A phenylalanine lies amid a patch of aliphatic and charged side chains on the target, a DUF600 family protein from Gammaproteobacteria. A helical minibinder of 77 residues is modelled against this patch.

Target sequence: MDIIEINAKVLALECGALSLEAVVEWADEIILKSEEPDIRLFDVSVAKNKNDAVVALHAFGCSKDPKSVAKEAFNLFVHALENNLTSYENVSQKLYEMSFEPNALLPDDNAKGPMMTYWDELDIANDGIYGDPDKIKNEMLSFLKKHES

Starting binder: MYESMLNRIKNENIRERFIEAVEEVKKGGSESKNALFLEFYKGLDKLLDEGASDEELKELFDIYEEILEEIKEEEAQ

Backbone model:
């Protein structure tokens, strides 16, 4: 069980990059293959909605390596955006939330600026005020790919 | 014989999942019993969610234990 992976799954669930079904299947697979599965996985396995799954995953604790958590989350975000599992708006909001101290989740120190801005840039462009939404989405996806694990 | 034990499970969805889990146990493998325990745990959670009585929960628990004991007896032979 990798705490970095678990913490990244929380971030992905919260923005729709990972479905409840995918998280339940992940837990079930580990349970079925483990000689003595971690009992906390059973709470994940029976989760009935995303909030219950997030609570169950939080029982495993927080990684002491926030950069690795962010990189893994970016990997999940890229996969989800490329497969239309969630919206750029949802992911951009999560990036904004991840960028703020004291508990910032940055894949490296130079990522903070871009992570803070995509949500507002998309919102402004989608409202027709300034910018091209498709160009911003392409830039965001390229940014995520640059920093993923 | 697993069929008589499985038929005692009143909830059709739980029974079908137990049937599938027993089939996994019959295929073997070191972790195959985990399939049965997983469906038992999910079954208990479902019954609790639906407001099942303590008697109904105990019944499922007893059926699970009987199936597990049958598996252990077959492995010892």
């Amino acid at each position: 069980m990798d705490i970095i992976e678990i913490n990244a799954k929380v971030l992905a669930l919260e923005c729709g990059a990972l479905s409840l079904e995918a998280v339940v299947e992940w837990a079930d697979e580990i349970i079925l293959k483990s000689e003595e599965p971690d009992i906390r996985l059973f709470d994940v396995s029976v989760a009935k909605n995303k909030n219950d799954a997030v609570v169950a995953l939080h029982a495993f604790g927080c990684s002491k390596d926030p950069k690795s958590v962010a990189k893994e989350a970016f990997n999940l975000f890229v996969h989800a955006l490329e497969n239309n599992l969630t919206s750029y708006e949802n992911v951009s909001q999560k990036l904004y939330e991840m960028s703020f101290e004291p508990n910032a989740l940055l894949p490296d120190d130079n990522a903070k600026g871009p992570m803070m801005t995509y949500w507002d840039e998309l919102d402004i462009a989608n409202d027709g005020i300034y910018g091209d939404p498709d160009k911003i989405k392409n830039e965001m996806l390229s940014f995520l790919k640059k920093h993923e694990s | 014989m697993y069929e008589s034990m499985l038929n005692r499970i009143k909830n059709e969805n739980i029974r079908e999942r137990f049937i599938e889990a027993v089939e996994e146990v019959k295929k073997g493998g070191s972790e195959s019993k985990n399939a049965l325990f997983l469906e038992f745990y999910k079954g208990l959670d479902k019954l609790l969610d639906e407001g099942a009585s303590d008697e109904e929960l105990k019944e499922l628990f007893d059926i699970y234990e009987e199936i597990l004991e049958e598996i252990k007896e077959e492995e010892a032979q």

Every structure and verdict on binding here comes from computation, and none has been checked by experiment.

The binder approaches with helix 3. Its F37, L38 and Y41 gather around that phenylalanine, target F42, while its K42 pairs with target D28 and its D45 and D49 pair with target K48. Each trial alters the baseline, meaning the best binder so far, and is judged against it.

Trial 1 combines Y41→F and D45→E in helix 3. Y41 rests on target F42 and V46 and hydrogen-bonds to target D43, while D45 meets target V46 and K48. Predicted affinity decreases, and no reliable binding mode emerges. Either the missing hydroxyl or the longer acid could be responsible.

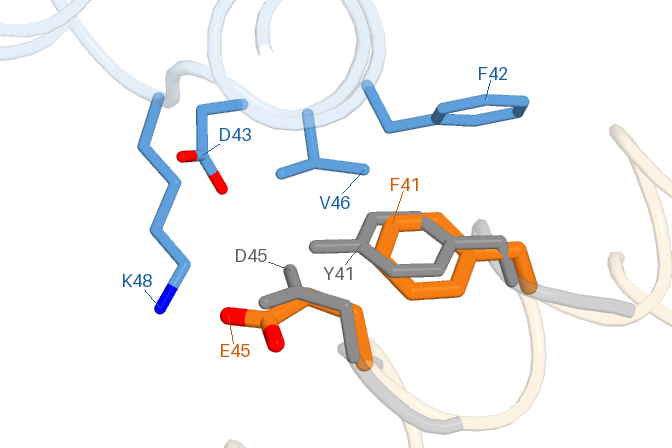
Y41→F and D45→E near target F42, D43, V46 and K48, with old side chains gray, new ones orange and target residues blue. Only one of the repeated predictions is pictured each time, with dashes for its possible hydrogen bonds; the text follows the consensus of the predictions, so the two can differ.

Trial 2, F37→G, removes a helix 3 ring that leans on target F42. The variant ranks lower and cannot be placed with confidence. In this setting, glycine probably leaves a gap that nothing fills.

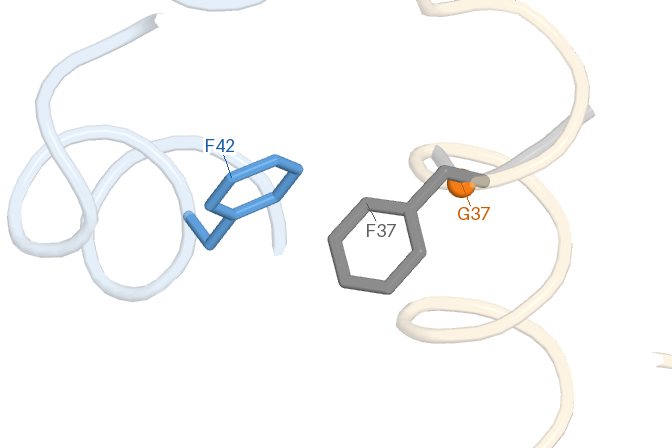
F37→G beside target F42.

Trial 3 makes E56→A in helix 4, where the glutamate has no lasting contact with the target. The substitution is predicted to be tolerated, but is not kept. Alanine likewise stays clear of the interface.

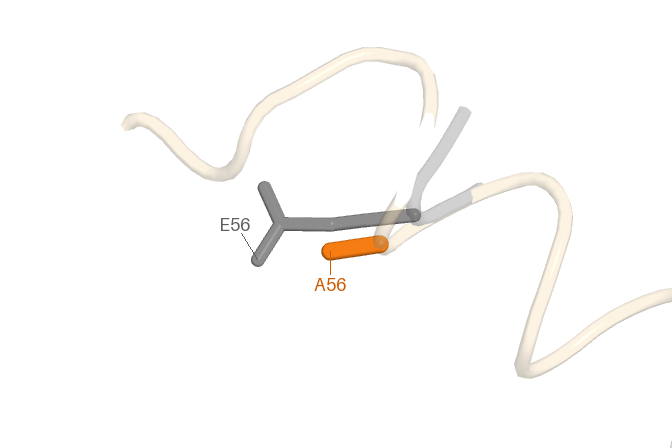
E56→A, with no target residue near enough to draw.

In trial 4, E31→S shortens a helix 3 residue lying against target K33, S34 and E35. The ranking hardly moves, so the baseline stands. Serine only grazes target residues 32 to 35, and binder N34 picks up target P37. The glutamate's packing seems dispensable.

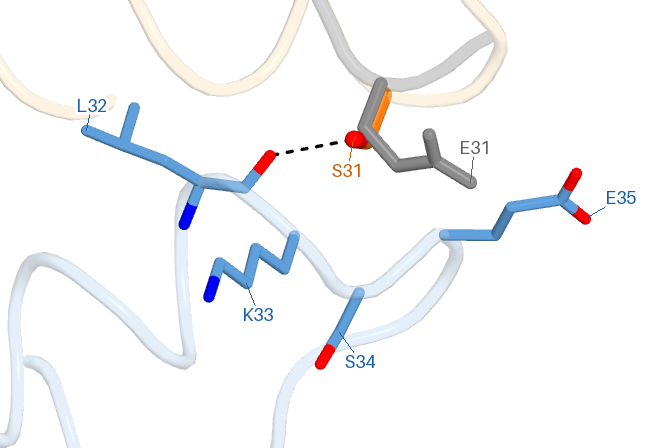
E31→S near target L32, K33, S34 and E35.

Trial 5 pairs F37→L, beside target F42, with K42→Y, which replaces a lysine that forms a salt bridge with target D28 and a hydrogen bond with target S45. The result is a poorer predicted binder with no dependable pose. Losing either the ring or the charge might explain it.

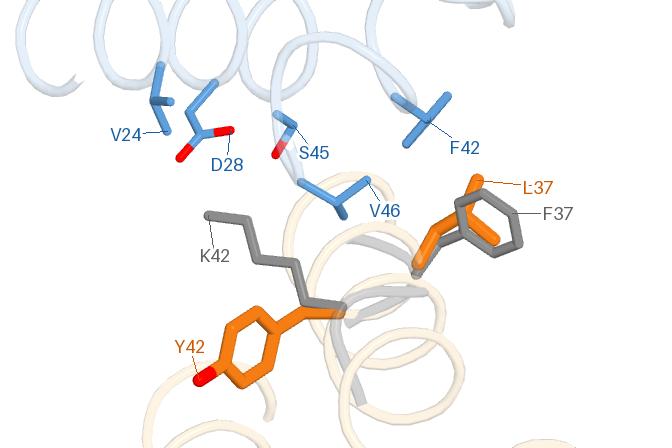
F37→L and K42→Y, overlaid on the earlier pose, with target V24, D28, F42, S45 and V46.

Trial 6 tries E31→I, again at the glutamate beside target K33, S34 and E35. Predicted affinity is essentially unchanged, and the baseline stays. Isoleucine touches only target K33, further suggesting that this position contributes little.

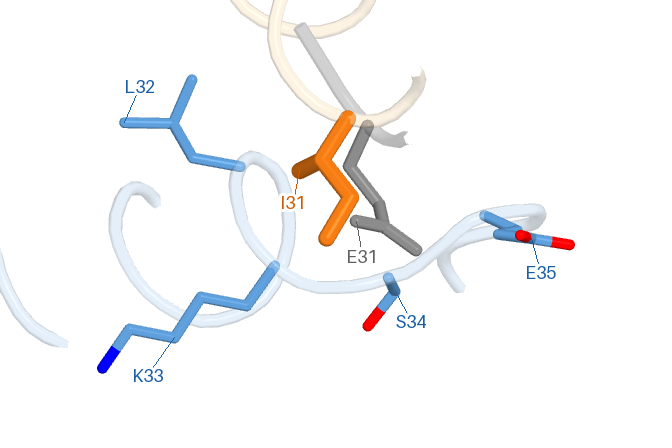
E31→I near target L32, K33, S34 and E35.

Trial 7 makes K42→L alone, changing the partner of target D28 and S45. This is predicted to be damaging, and the binder's placement becomes uncertain. Leucine offers neither a charge nor a side-chain hydrogen bond, and the tyrosine tried earlier is also uncharged, so a cation probably suits this spot.

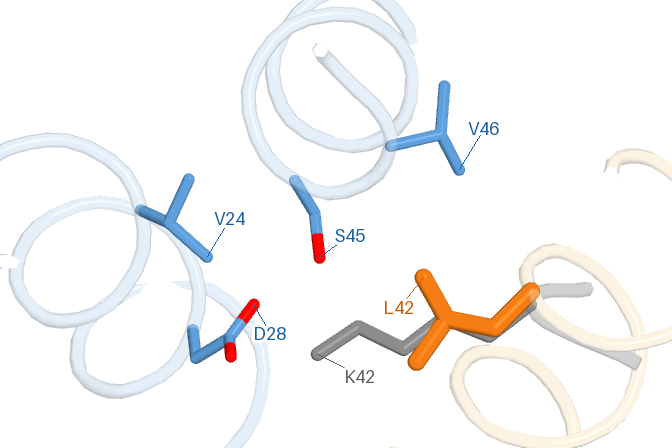
K42→L near target V24, D28, S45 and V46.

Trial 8 introduces I63→T in helix 4, at an isoleucine with no persistent target contact. The design ranks far higher and becomes the baseline. Threonine also stays off the target, but binder M1 now meets target R40, and binder Y2 and K26 meet target I39. A smaller, more polar residue may let the helices settle differently, though the contacts do not establish a cause.

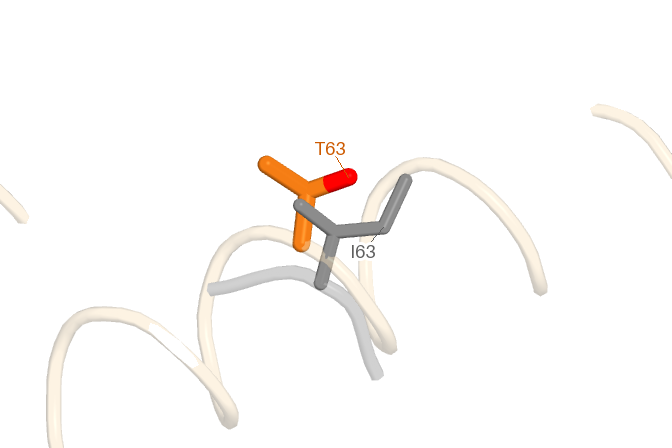
I63→T, with no target residue within drawing range.

Trial 9, N34→F, replaces a helix 3 asparagine that hydrogen-bonds to the backbone of target I31 and S34 and sits against target I31 and P37. Predicted affinity decreases. The ring lies along target E35, E36 and P37, and binder D49 gains packing with target K48, but the backbone hydrogen bond between binder G29 and target E35 disappears. The ring's bulk may push those loops apart.

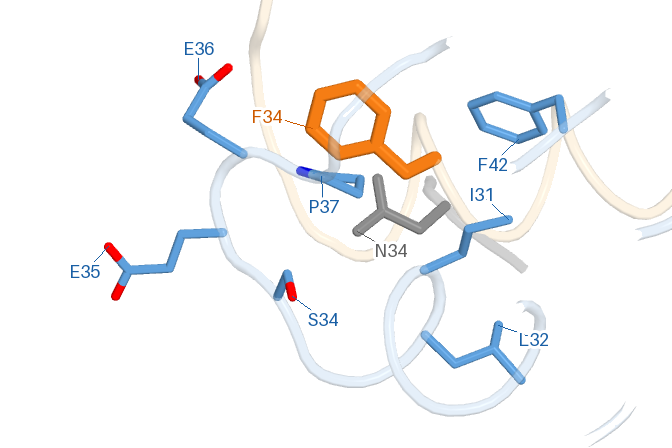
N34→F among target I31, L32, S34, E35, E36, P37 and F42.

Trial 10 makes N34→V, giving up the same hydrogen bonds to target I31 and S34. The substitution is predicted to be advantageous and joins the baseline. Valine nestles against target I31, E35 and P37, although binder L38 loses touch with target D28. A compact nonpolar group appears to fit this niche better than the amide.

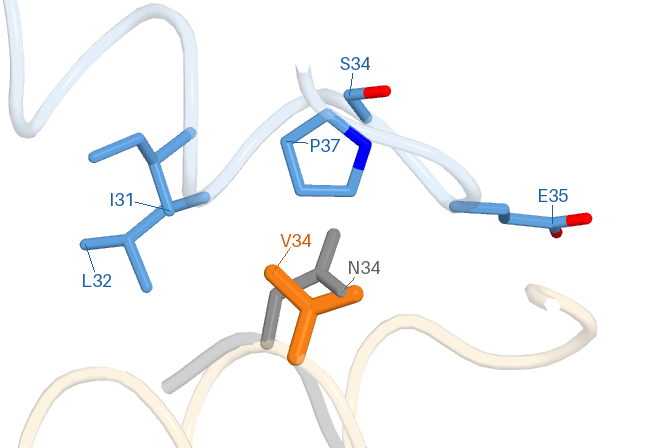
N34→V among target I31, L32, S34, E35 and P37.

In trial 11, G28→H adds a side chain to a loop residue that just brushes target E35 and E36. The variant ranks lower. Histidine finds no stable partner, and neighboring binder G29 loses its backbone bond to target E35. Glycine may permit a loop shape that this bond needs.

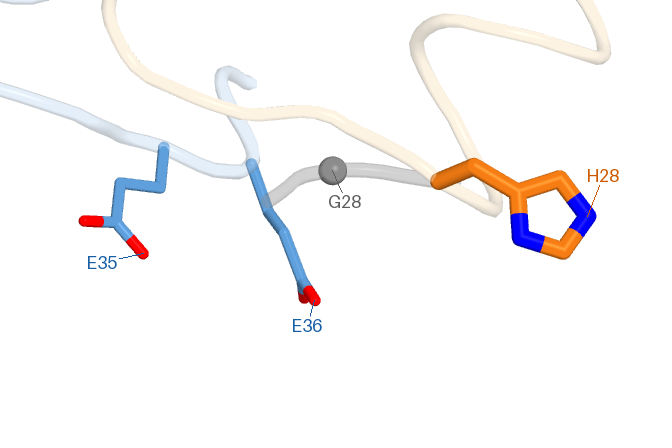
G28→H near target E35 and E36.

Trial 12 combines G29→N, at the glycine bonded to target E35, with Y41→I, at the tyrosine engaging target F42, D43 and V46. Predicted affinity decreases sharply, and no convincing complex results. Both the loop geometry and the tyrosine's hydrogen bond are at risk, and their effects cannot be separated.

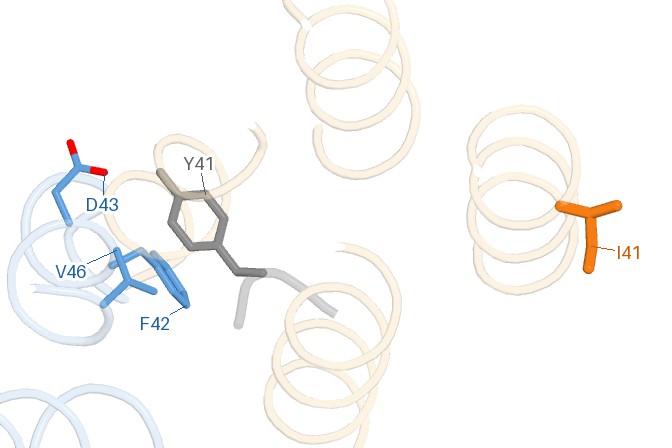
Y41→I, overlaid on the earlier pose, with target F42, D43 and V46.

Trial 13 isolates that tyrosine, the partner of target F42, D43 and V46, with Y41→L. This is a much poorer predicted binder. Leucine still reaches target F42 and V46 but cannot hydrogen-bond to target D43. Binder M1 spreads onto target I39, F42 and D43, while binder Y2 leaves target I39 and binder D45 leaves target V46. Nonpolar contact alone seems insufficient, since every replacement tried here lacks the hydroxyl.

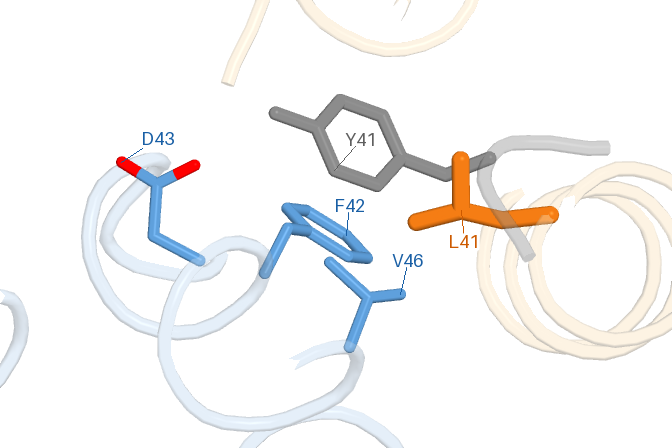
Y41→L near target F42, D43 and V46.

Trial 14 joins A35→W, at a helix 3 alanine that skims target L32, to K42→Y, at the lysine holding target D28 and S45. The pair is predicted to be severely damaging, leaving no trustworthy pose. The lost salt bridge is a plausible cause, and tryptophan may add crowding.

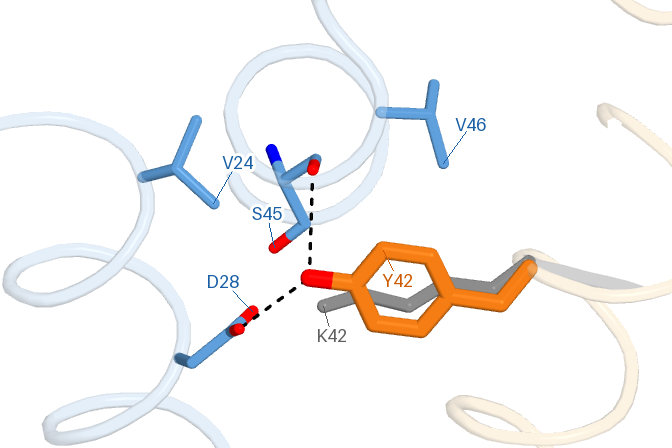
K42→Y near target V24, D28, S45 and V46.

Trial 15, M1→Q, alters the binder's first residue, which lies against target R40. It ranks about level with the baseline and is not adopted. Glutamine makes only glancing contact with target R40 and D43, and binder E31 comes near the like-charged target E35. The methionine's packing appears to matter little.

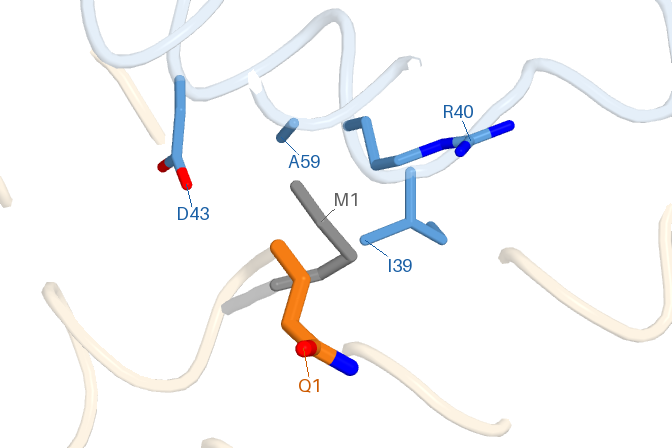
M1→Q with target I39, R40, D43 and A59.

Trial 16 places V34→R in the niche formed by target I31, E35 and P37. The design ranks far lower. Yet arginine hydrogen-bonds to the backbone of target I31, L32 and S34 and lies along target S34, E35 and P37, and binder L38 regains target D28. The added bonds presumably fail to repay the cost of confining a large, charged side chain.

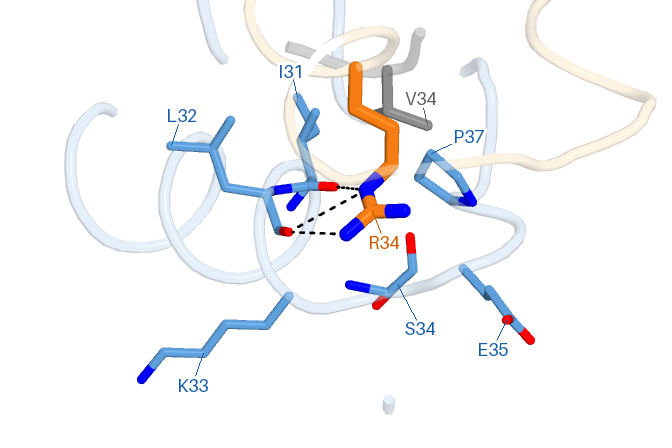
V34→R among target I31, L32, K33, S34, E35 and P37.

Trial 17 couples V25→L, at a helix 2 valine that scarcely reaches target I39, with F37→G, which removes a ring from target F42. Predicted affinity increases, and both substitutions enter the baseline. Leucine covers target I39 and F42, while glycine hardly meets the latter. Binder Y2 trades packing against target I39 for a backbone hydrogen bond with target D43, and binder K42 trades packing against target S45 for a bond to its backbone. Binder L38 regains target D28, and binder V34 loses target E35.

F37→G alone is predicted to be damaging in trial 2, so leucine may be filling space vacated by the ring. However, V25→L is untested alone, and the baseline has also changed since then.

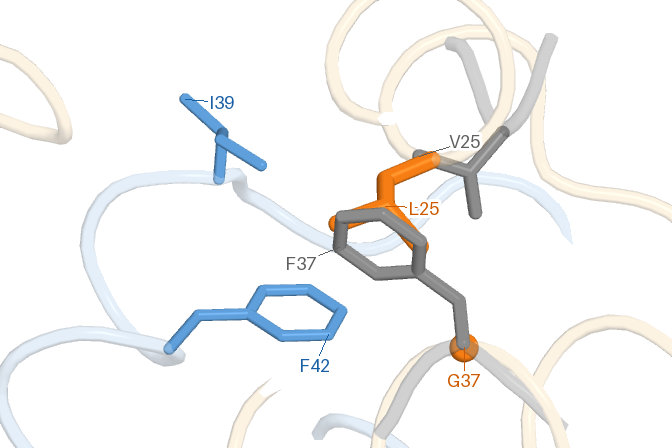
V25→L and F37→G beside target I39 and F42.

Trial 18 makes M1→Y, next to target I39 and R40, and L38→W, at a helix 3 leucine surrounded by target D28, I31, L32 and F42. The variant is a far poorer predicted binder, with no well-defined placement. Tryptophan probably overfills the leucine's seat, though the tyrosine may contribute.

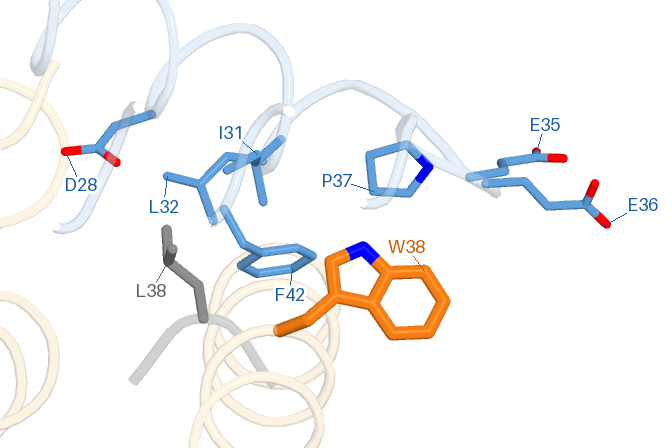
L38→W among target D28, I31, L32, E35, E36, P37 and F42.

Trial 19 combines K26→E, at a helix 2 lysine resting on target I39, with V34→A, against target I31 and P37. Predicted affinity decreases steeply. Both new residues keep those partners, but binder Y2 loses its bond to target D43, and binder K42 swaps its bond to the backbone of target S45 for packing. Alanine may underfill the niche, or glutamate may be unwelcome near this acidic surface.

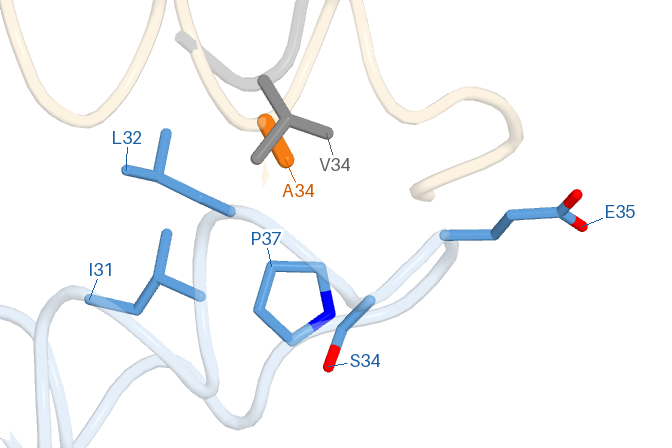
V34→A among target I31, L32, S34, E35 and P37.

The best design overall comes from trial 17. It carries V25→L, N34→V, F37→G and I63→T, ranks far higher than the start, and has a confidently predicted interface.

Final binder: MYESMLNRIKNENIRERFIEAVEELKKGGSESKVALGLEFYKGLDKLLDEGASDEELKELFDTYEEILEEIKEEEAQ

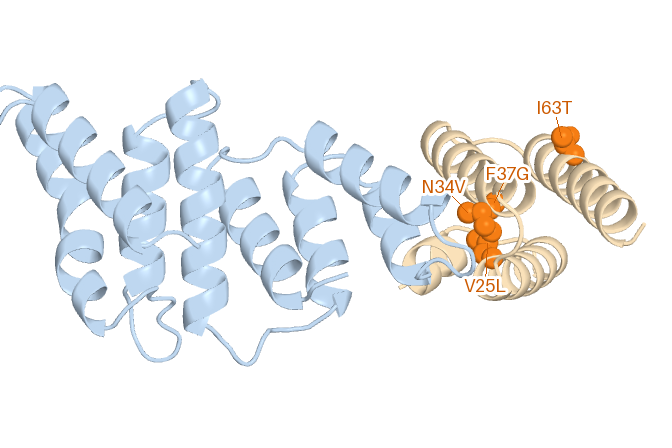
The whole final complex, with the target pale blue, the binder pale orange and side chains that differ from the start as orange spheres.

Against this target, the predictions favor a closely fitted nonpolar center. Binder L25 covers target I39 and F42, supported at I39 by binder V22 and K26, while binder L38 sits among target I31, L32 and F42. Binder position 34 does best with a compact valine against target I31 and P37. Away from the interface, threonine is strongly favored over isoleucine at binder position 63.

Around that center, the predictions favor specific polar partners: binder Y41 for target D43, binder K42 for target D28 and S45, and a glycine-rich loop that lets binder G29 bond to the backbone of target E35. Binder D45 and D49 pair with target K48, though neither is tested alone. Binder positions 1, 31 and 56 tolerate the single substitutions tried.

The predictions argue against bulk at binder position 34 and probably 38, against replacing G28, Y41 or K42, and against removing F37 unless another side chain takes over its contact with target F42.